Researcher: The target is an ArsR/SmtB family transcription factor from Candidatus Magnetobacterium casensis: MKSIGKKIELLRVVAHPVRVKILEELSRGVKCVSDLEKFLEISQPNISQHLTLLRNHDVINYYVDGRLKCYFLVDPIIPDLLELLNREYDEALPAPKCCPVKNNDCKLKNKKE

The starting minibinder, 86 residues long, is: MFTKEEKQLLEKFFRIFSRFTHYNYDNIRDLKGMSYMLLAYASQNFNISEKEFERQEKEIAKAKTKKEFRKVLLKLQKLLEKLAAQ

Computed backbone of the complex, before any changes:
């Protein structure tokens, strides 16, 4: 089980538009850099920087197939995190029945009578 | 070719990677990636010996065909069940 410090580090590493898009592609299958370039329309040096960061934090890894590095997800939390990031809610979260900061009536109702 | 039952069994472990439903069991690159993902998961979450890790890693690297990867993946699934039962 990850410590809170490791959880925060994971969130920091994932928190970038390019890295989220990389992770979404890798959730759909193994990809090499040229696959990611085609999909993300981002230059190869920029993608390589992001892949290096993700690998150094054990979010992804690769194997070699000839000359190609074939990347895959390693951290099992990533698909769940991506699903959560893409989740849409049909209704707002319920508000408390009253807000004590804005409505003193909440306190009066709870006290008495 | 993986049977429906074999896919379902592997997908129990891929439930941990909940959104990997798009992996293509007819794609060699994907099969190899799945094998390394299962081995990495075993190494990260269970006490796998270095000797066993190296054995599995060599088998993944050596496999070339869908039939070979079917054997590798089912062996890794059995290893994970054994480790999880400890």
């Amino acid at each position: 089980m990850k410590s809170i410090g490791k959880k925060i580090e994971l969130l920091r590493v994932v928190a970038h538009p390019v890295r989220v898009k990389i992770l979404e592609e890798l959730s759909r299958g193994v990809k090499c850099v040229s696959d990611l370039e085609k999909f993300l329309e981002i230059s190869q040096p920029n993608i390589s920087q992001h892949l290096t960061l993700l690998r150094n934090h054990d979010v992804i890894n690769y194997y070699v197939d000839g000359r190609l590095k074939c990347y895959f997800l390693v951290d099992p939390i990533i698909p769940d995190l991506l699903e959560l990031l893409n989740r849409e809610y049909d209704e707002a979260l319920p508000a408390p029945k009253c807000c004590p900061v804005k409505n003193n009536d909440c306190k009066l109702k709870n006290k008495k009578e | 070719m993986f049977t429906k039952e074999e896919k379902q069994l592997l997908e129990k472990f891929f439930r941990i990677f909940s959104r990997f439903t798009h992996y293509n069991y007819d794609n060699i690159r994907d099969l190899k990636g799945m094998s390394y993902m299962l081995l990495a998961y075993a190494s990260q979450n269970f006490n796998i010996s270095e000797k066993e890790f190296e054995r599995q890693e060599k088998e993944i690297a050596k496999a070339k065909t869908k039939k070979e990867f079917r054997k590798v993946l089912l062996k890794l699934q059995k290893l994970l069940e054994k480790l999880a039962a400890q």

Where does it sit?

Modeller: Its second and third helices lie against target strands bearing Tyr63 and Phe72, loops around Val30 and Pro76, and neighbouring helices. Every structure and binding effect here is computed rather than measured.

Researcher: How would H22L, Y36V and Y41F change the predicted interaction?

Modeller: They would weaken it greatly, leaving no reliable pose. Originally, binder His22 grazes target Arg28, while in the third helix Tyr36 rests on target Tyr63 and Phe72, and Tyr41 on Pro76. Valine may be too short to replace a ring, but no edit is isolated.

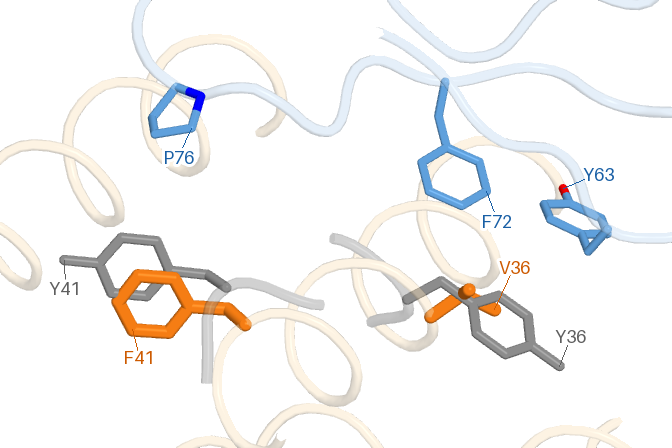
Y36V and Y41F near target Tyr63, Phe72 and Pro76, with old side chains gray, new ones orange and target residues blue. These views use one predicted model apiece and draw its polar contacts as dashes; only those that persist from model to model count as bonds in the text.

Researcher: Say whether I16P, F17L and G33L raise predicted binding.

Modeller: They don't; it falls sharply, with no dependable placement. Binder Ile16 and Phe17 start beside target Pro76, and Gly33 lies close to target Val30, Tyr63 and Phe72. Proline could disrupt the second helix, and leucine may crowd the glycine's space.

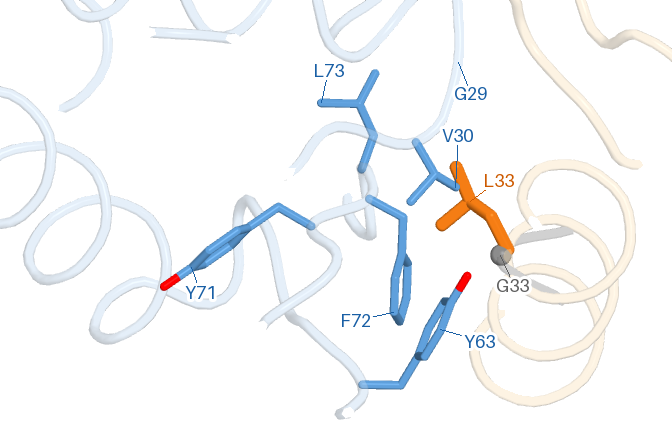
G33L, overlaid on the earlier pose, near target Val30, Tyr63 and Phe72.

Researcher: Should I expect I16V, R29N and D30N to bind better or worse than the best design so far?

Modeller: Much worse; the predicted complex becomes uncertain. Besides trimming Ile16, this alters two polar residues in the third helix. Binder Arg29 forms a salt bridge with target Asp35, and binder Asp30 hydrogen-bonds to the backbone of target Val30. Short, neutral asparagine cannot reproduce that bridge.

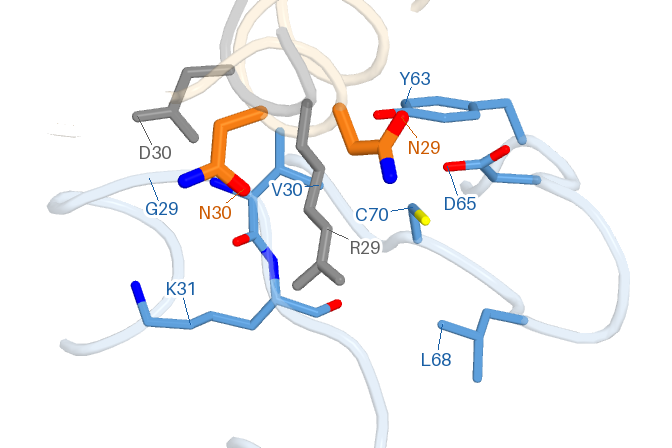
R29N and D30N, overlaid on the earlier pose, near target Val30, Tyr63 and Asp65.

Researcher: Do F17A, Y36Q and A40K give the target a stronger partner?

Modeller: No, a far weaker one is predicted, without a settled pose. The binder gives up rings that meet target Pro76, Tyr63 and Phe72, and puts a charge near target Val74. Lost hydrophobic packing is a plausible cause.

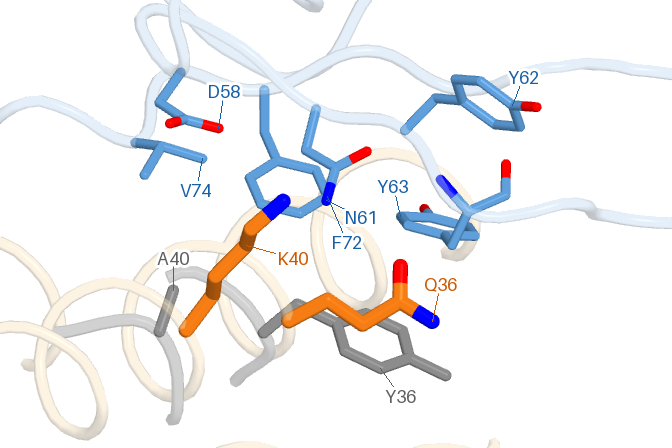
Y36Q and A40K, overlaid on the earlier pose, near target Tyr63, Phe72 and Val74.

Researcher: How does the design with F17I, Y23F and R29N compare in predicted affinity?

Modeller: It falls far short, and its placement is unresolved. Binder Tyr23, in a loop, hydrogen-bonds to the backbone of target Leu26, and phenylalanine lacks its hydroxyl. Phe17's ring and Arg29's charge also go, so the blame cannot be divided.

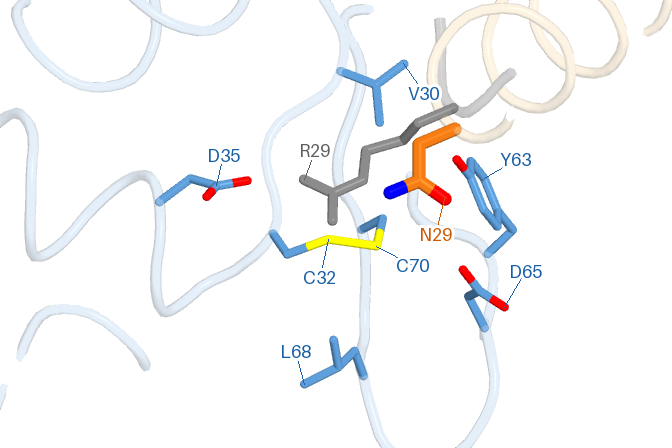
R29N near target Val30, Asp35 and Cys70.

Researcher: What would F17S and K32E do to the interaction?

Modeller: They would weaken it greatly in the prediction, which finds no convincing pose. Serine offers little hydrophobic surface to target Pro76. Binder Lys32 lies against target Tyr63, and glutamate may suit this acidic neighbourhood poorly.

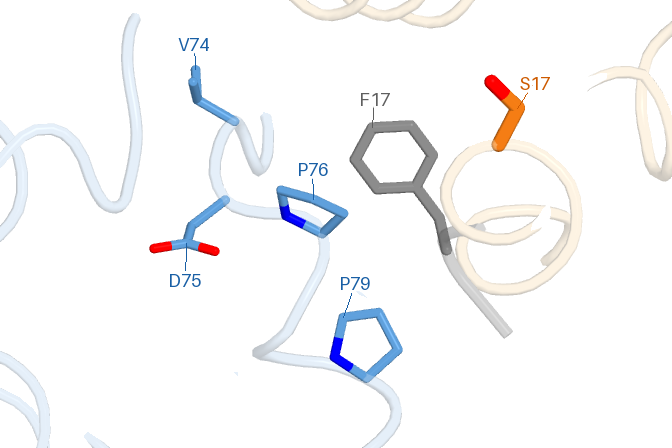
F17S, overlaid on the earlier pose, near target Pro76 and Pro79.

Researcher: Do F13Q, A40I and Q44K raise predicted binding?

Modeller: They do, and all carry forward into the best design so far. In the third helix, Ala40 only brushes target Val74, whereas Ile40 nestles against both Phe72 and Val74, probably filling spare hydrophobic space. Binder Lys44 grazes target Val74, as glutamine did, and now Asp58 too. Position 13 makes no lasting contact either way. The gain belongs to the combination.

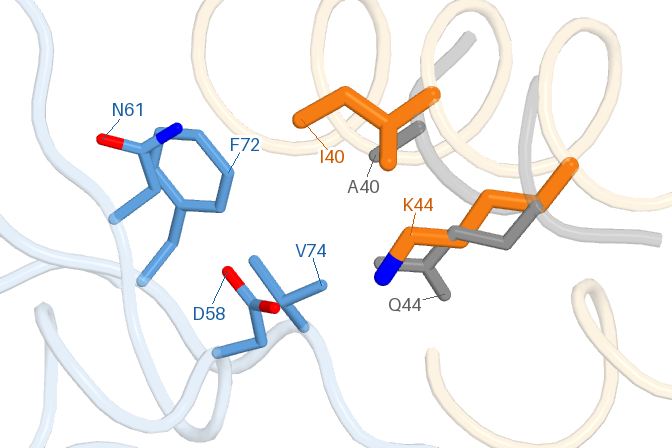
A40I and Q44K near target Asp58, Phe72 and Val74.

Researcher: Is binding better or worse with R15F, Y23K and K44A?

Modeller: Worse; predicted binding drops. In the second helix, Arg15's salt bridge to target Asp80 gives way to phenylalanine packing on Pro76. Binder Lys23 loses the tyrosine's hold on target Leu26 and Gly29, and Ala44 makes no stable contact. Binder Arg19 picks up Asp80, but Arg29 loses a bridge it makes to target Asp65 in the best design so far.

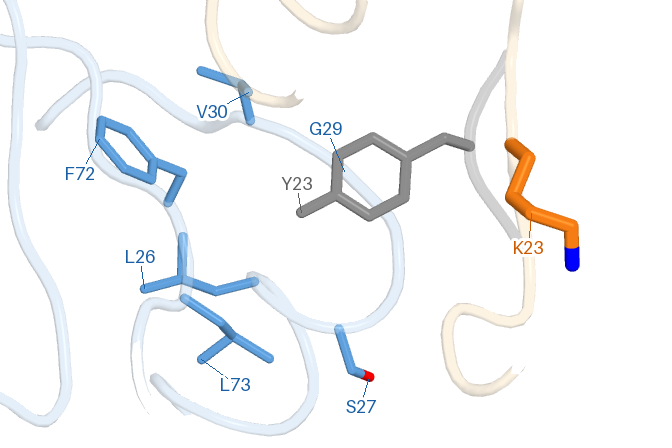
Y23K near target Leu26 and Gly29.

Researcher: Could R29Y, K32I and G33Y make a stronger partner?

Modeller: No, a much weaker one is expected, with no trustworthy pose. Tyrosine cannot replace binder Arg29's bridges to target Asp35 and Asp65. Isoleucine changes the side chain resting on target Tyr63, and a ring at binder position 33 may not fit.

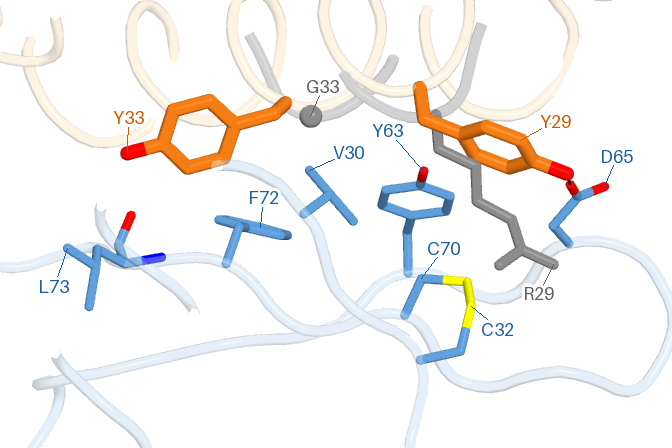
R29Y and G33Y near target Val30, Tyr63 and Phe72.

Researcher: Where do Y23L, D30S and K44R stand against the best design so far?

Modeller: Far below it in predicted affinity. Binder Leu23 and Ser30 lose the hydrogen bonds to the backbones of target Leu26 and Val30. Arg44 gains a salt bridge to target Asp58 and hydrogen bonds to the backbones of Asp58 and Val74, yet these apparently cannot compensate.

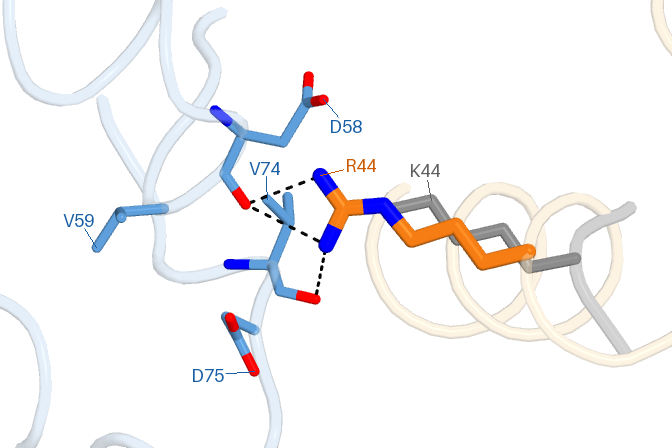
K44R near target Asp58 and Val74.

Researcher: How would R29L and Y36S change things?

Modeller: They would weaken predicted binding. Binder Leu29 still touches target Val30 and keeps a backbone hydrogen bond to Tyr63, but loses the salt bridges and the packing on Cys32 and Cys70. Ser36 keeps target Phe72 and loses Tyr63. New contacts from binder Ile16, Ile40 and Lys44 seem insufficient to offset this.

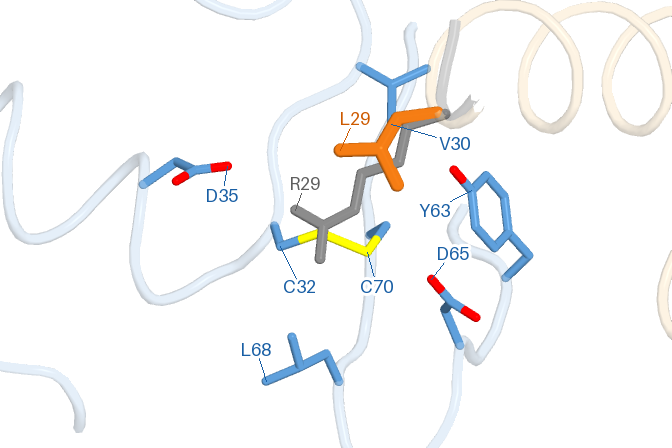
R29L near target Val30, Asp35 and Asp65.

Researcher: Say whether D30E and G33Q improve binding.

Modeller: They don't; predicted binding drops steeply and the pose is uncertain. Glutamate's extra length may misplace the hydrogen bond to target Val30. Glutamine, like leucine and tyrosine before it, may be too bulky for binder position 33.

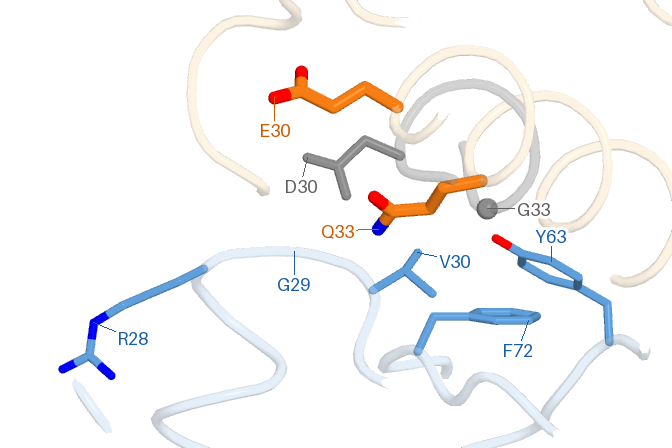
G33Q and D30E near target Val30, Tyr63 and Phe72.

Researcher: Would a design with D30N and I40R bind better or worse?

Modeller: Worse, by prediction. Binder Asn30 preserves the hydrogen bond to target Val30, while Arg40 keeps target Val74 but loses Phe72. That patch may prefer a hydrophobic side chain.

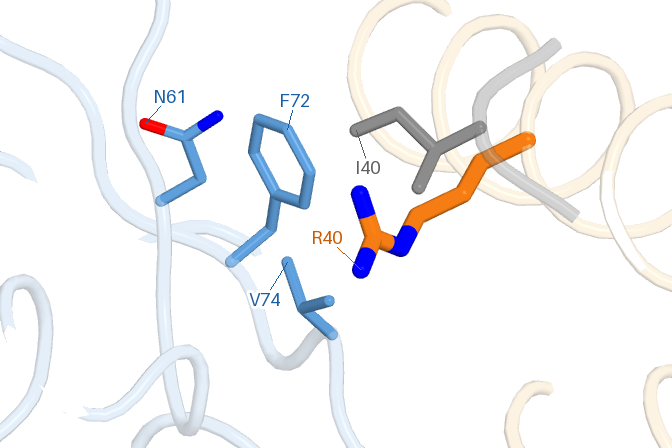
I40R near target Phe72 and Val74.

Researcher: Do R29I and Y36I yield a stronger partner?

Modeller: No, a far weaker one is predicted, with no reliable placement. The binder loses the charge facing target Asp35 and Asp65 and the ring facing Tyr63 and Phe72. Isoleucine's branching also suits helices less well, which might explain why this fares worse than leucine and serine here.

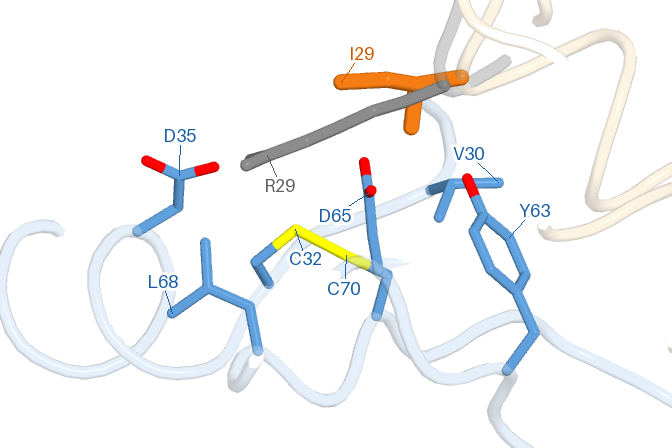
R29I near target Asp35, Asp65 and Cys70.

Researcher: How do D30N and I40A compare with the best design so far?

Modeller: They fall short in predicted affinity. Binder Asn30 again keeps its hydrogen bond, and Met37 gains target Leu73, but Ala40 loses target Phe72 and only skims Val74. This supports isoleucine, although both designs replacing it also remove Asp30's charge, which could matter.

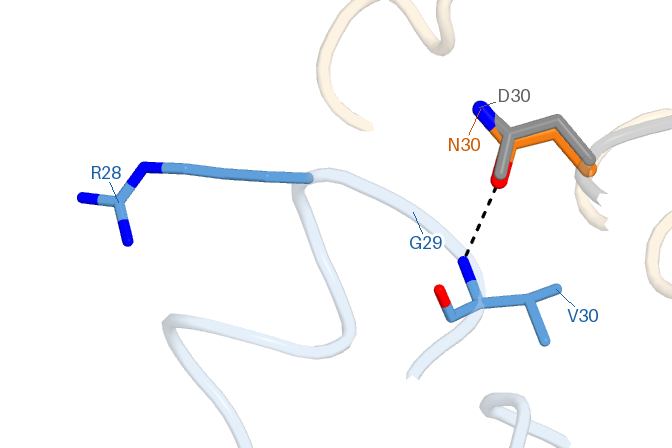
D30N near target Arg28, Gly29 and Val30.

Researcher: How would Y41F and F46L change the interaction?

Modeller: They would strengthen it in the prediction, and both are kept. In the best design so far, binder Tyr41 no longer holds a steady contact, whereas Phe41 settles on target Pro76 and Lys44 gains a bridge to target Asp58. Loop position 46 makes no persistent contact before or after, so contacts cannot explain any part it plays. Y41F also appeared alongside H22L and Y36V, suggesting that those companions caused the earlier loss.

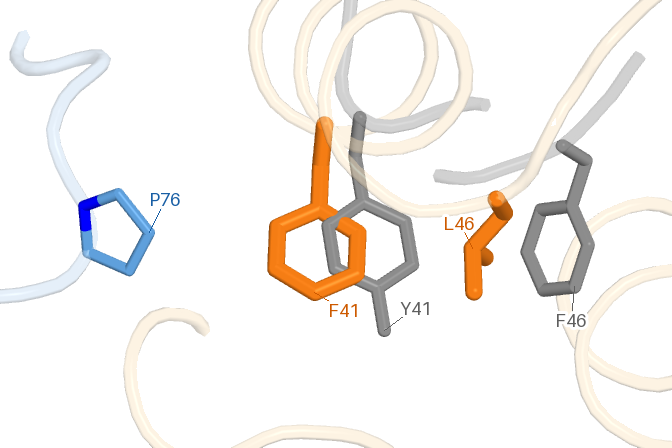
Y41F and F46L, with target Pro76.

Researcher: Which design is best overall?

Modeller: This one, carrying F13Q, A40I, Y41F, Q44K and F46L. It has a confident modelled interface and is predicted to bind far better than the start: MFTKEEKQLLEKQFRIFSRFTHYNYDNIRDLKGMSYMLLIFASKNLNISEKEFERQEKEIAKAKTKKEFRKVLLKLQKLLEKLAAQ

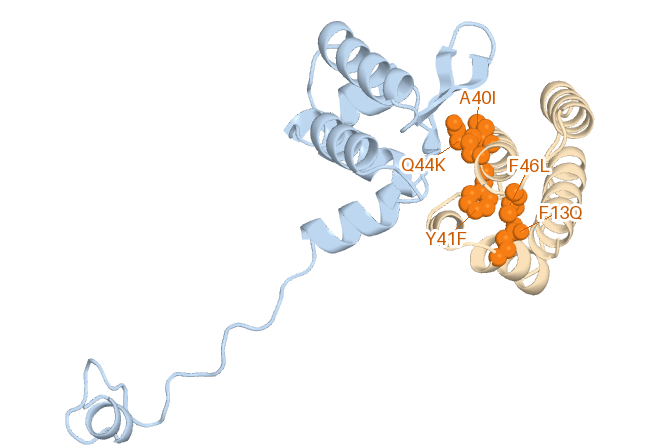
The final complex, with the target pale blue, the binder pale orange and side chains that differ from the start as orange spheres.

Researcher: What does this target want from a binder?

Modeller: The predictions favor a hydrophobic third-helix face: Tyr36, Met37, Ile40 and Phe41 covering target Tyr63, Phe72, Val74 and Pro76, with Lys32 and Ile16 packing alongside. Around it, they favor positive side chains: Arg29 for target Asp35 and Asp65, Arg15 for Asp80, and Lys44 for Asp58. Binder Tyr23 and Asp30 supply hydrogen bonds to the target's backbone.

They disfavor bulk at binder position 33, shrinking or charging Ile40, and replacing Tyr23, Arg29, Asp30 or Tyr36. Phe17 also looks worth keeping, though it is not among the final contacts. These edits all come in groups, so each single-position preference remains an inference.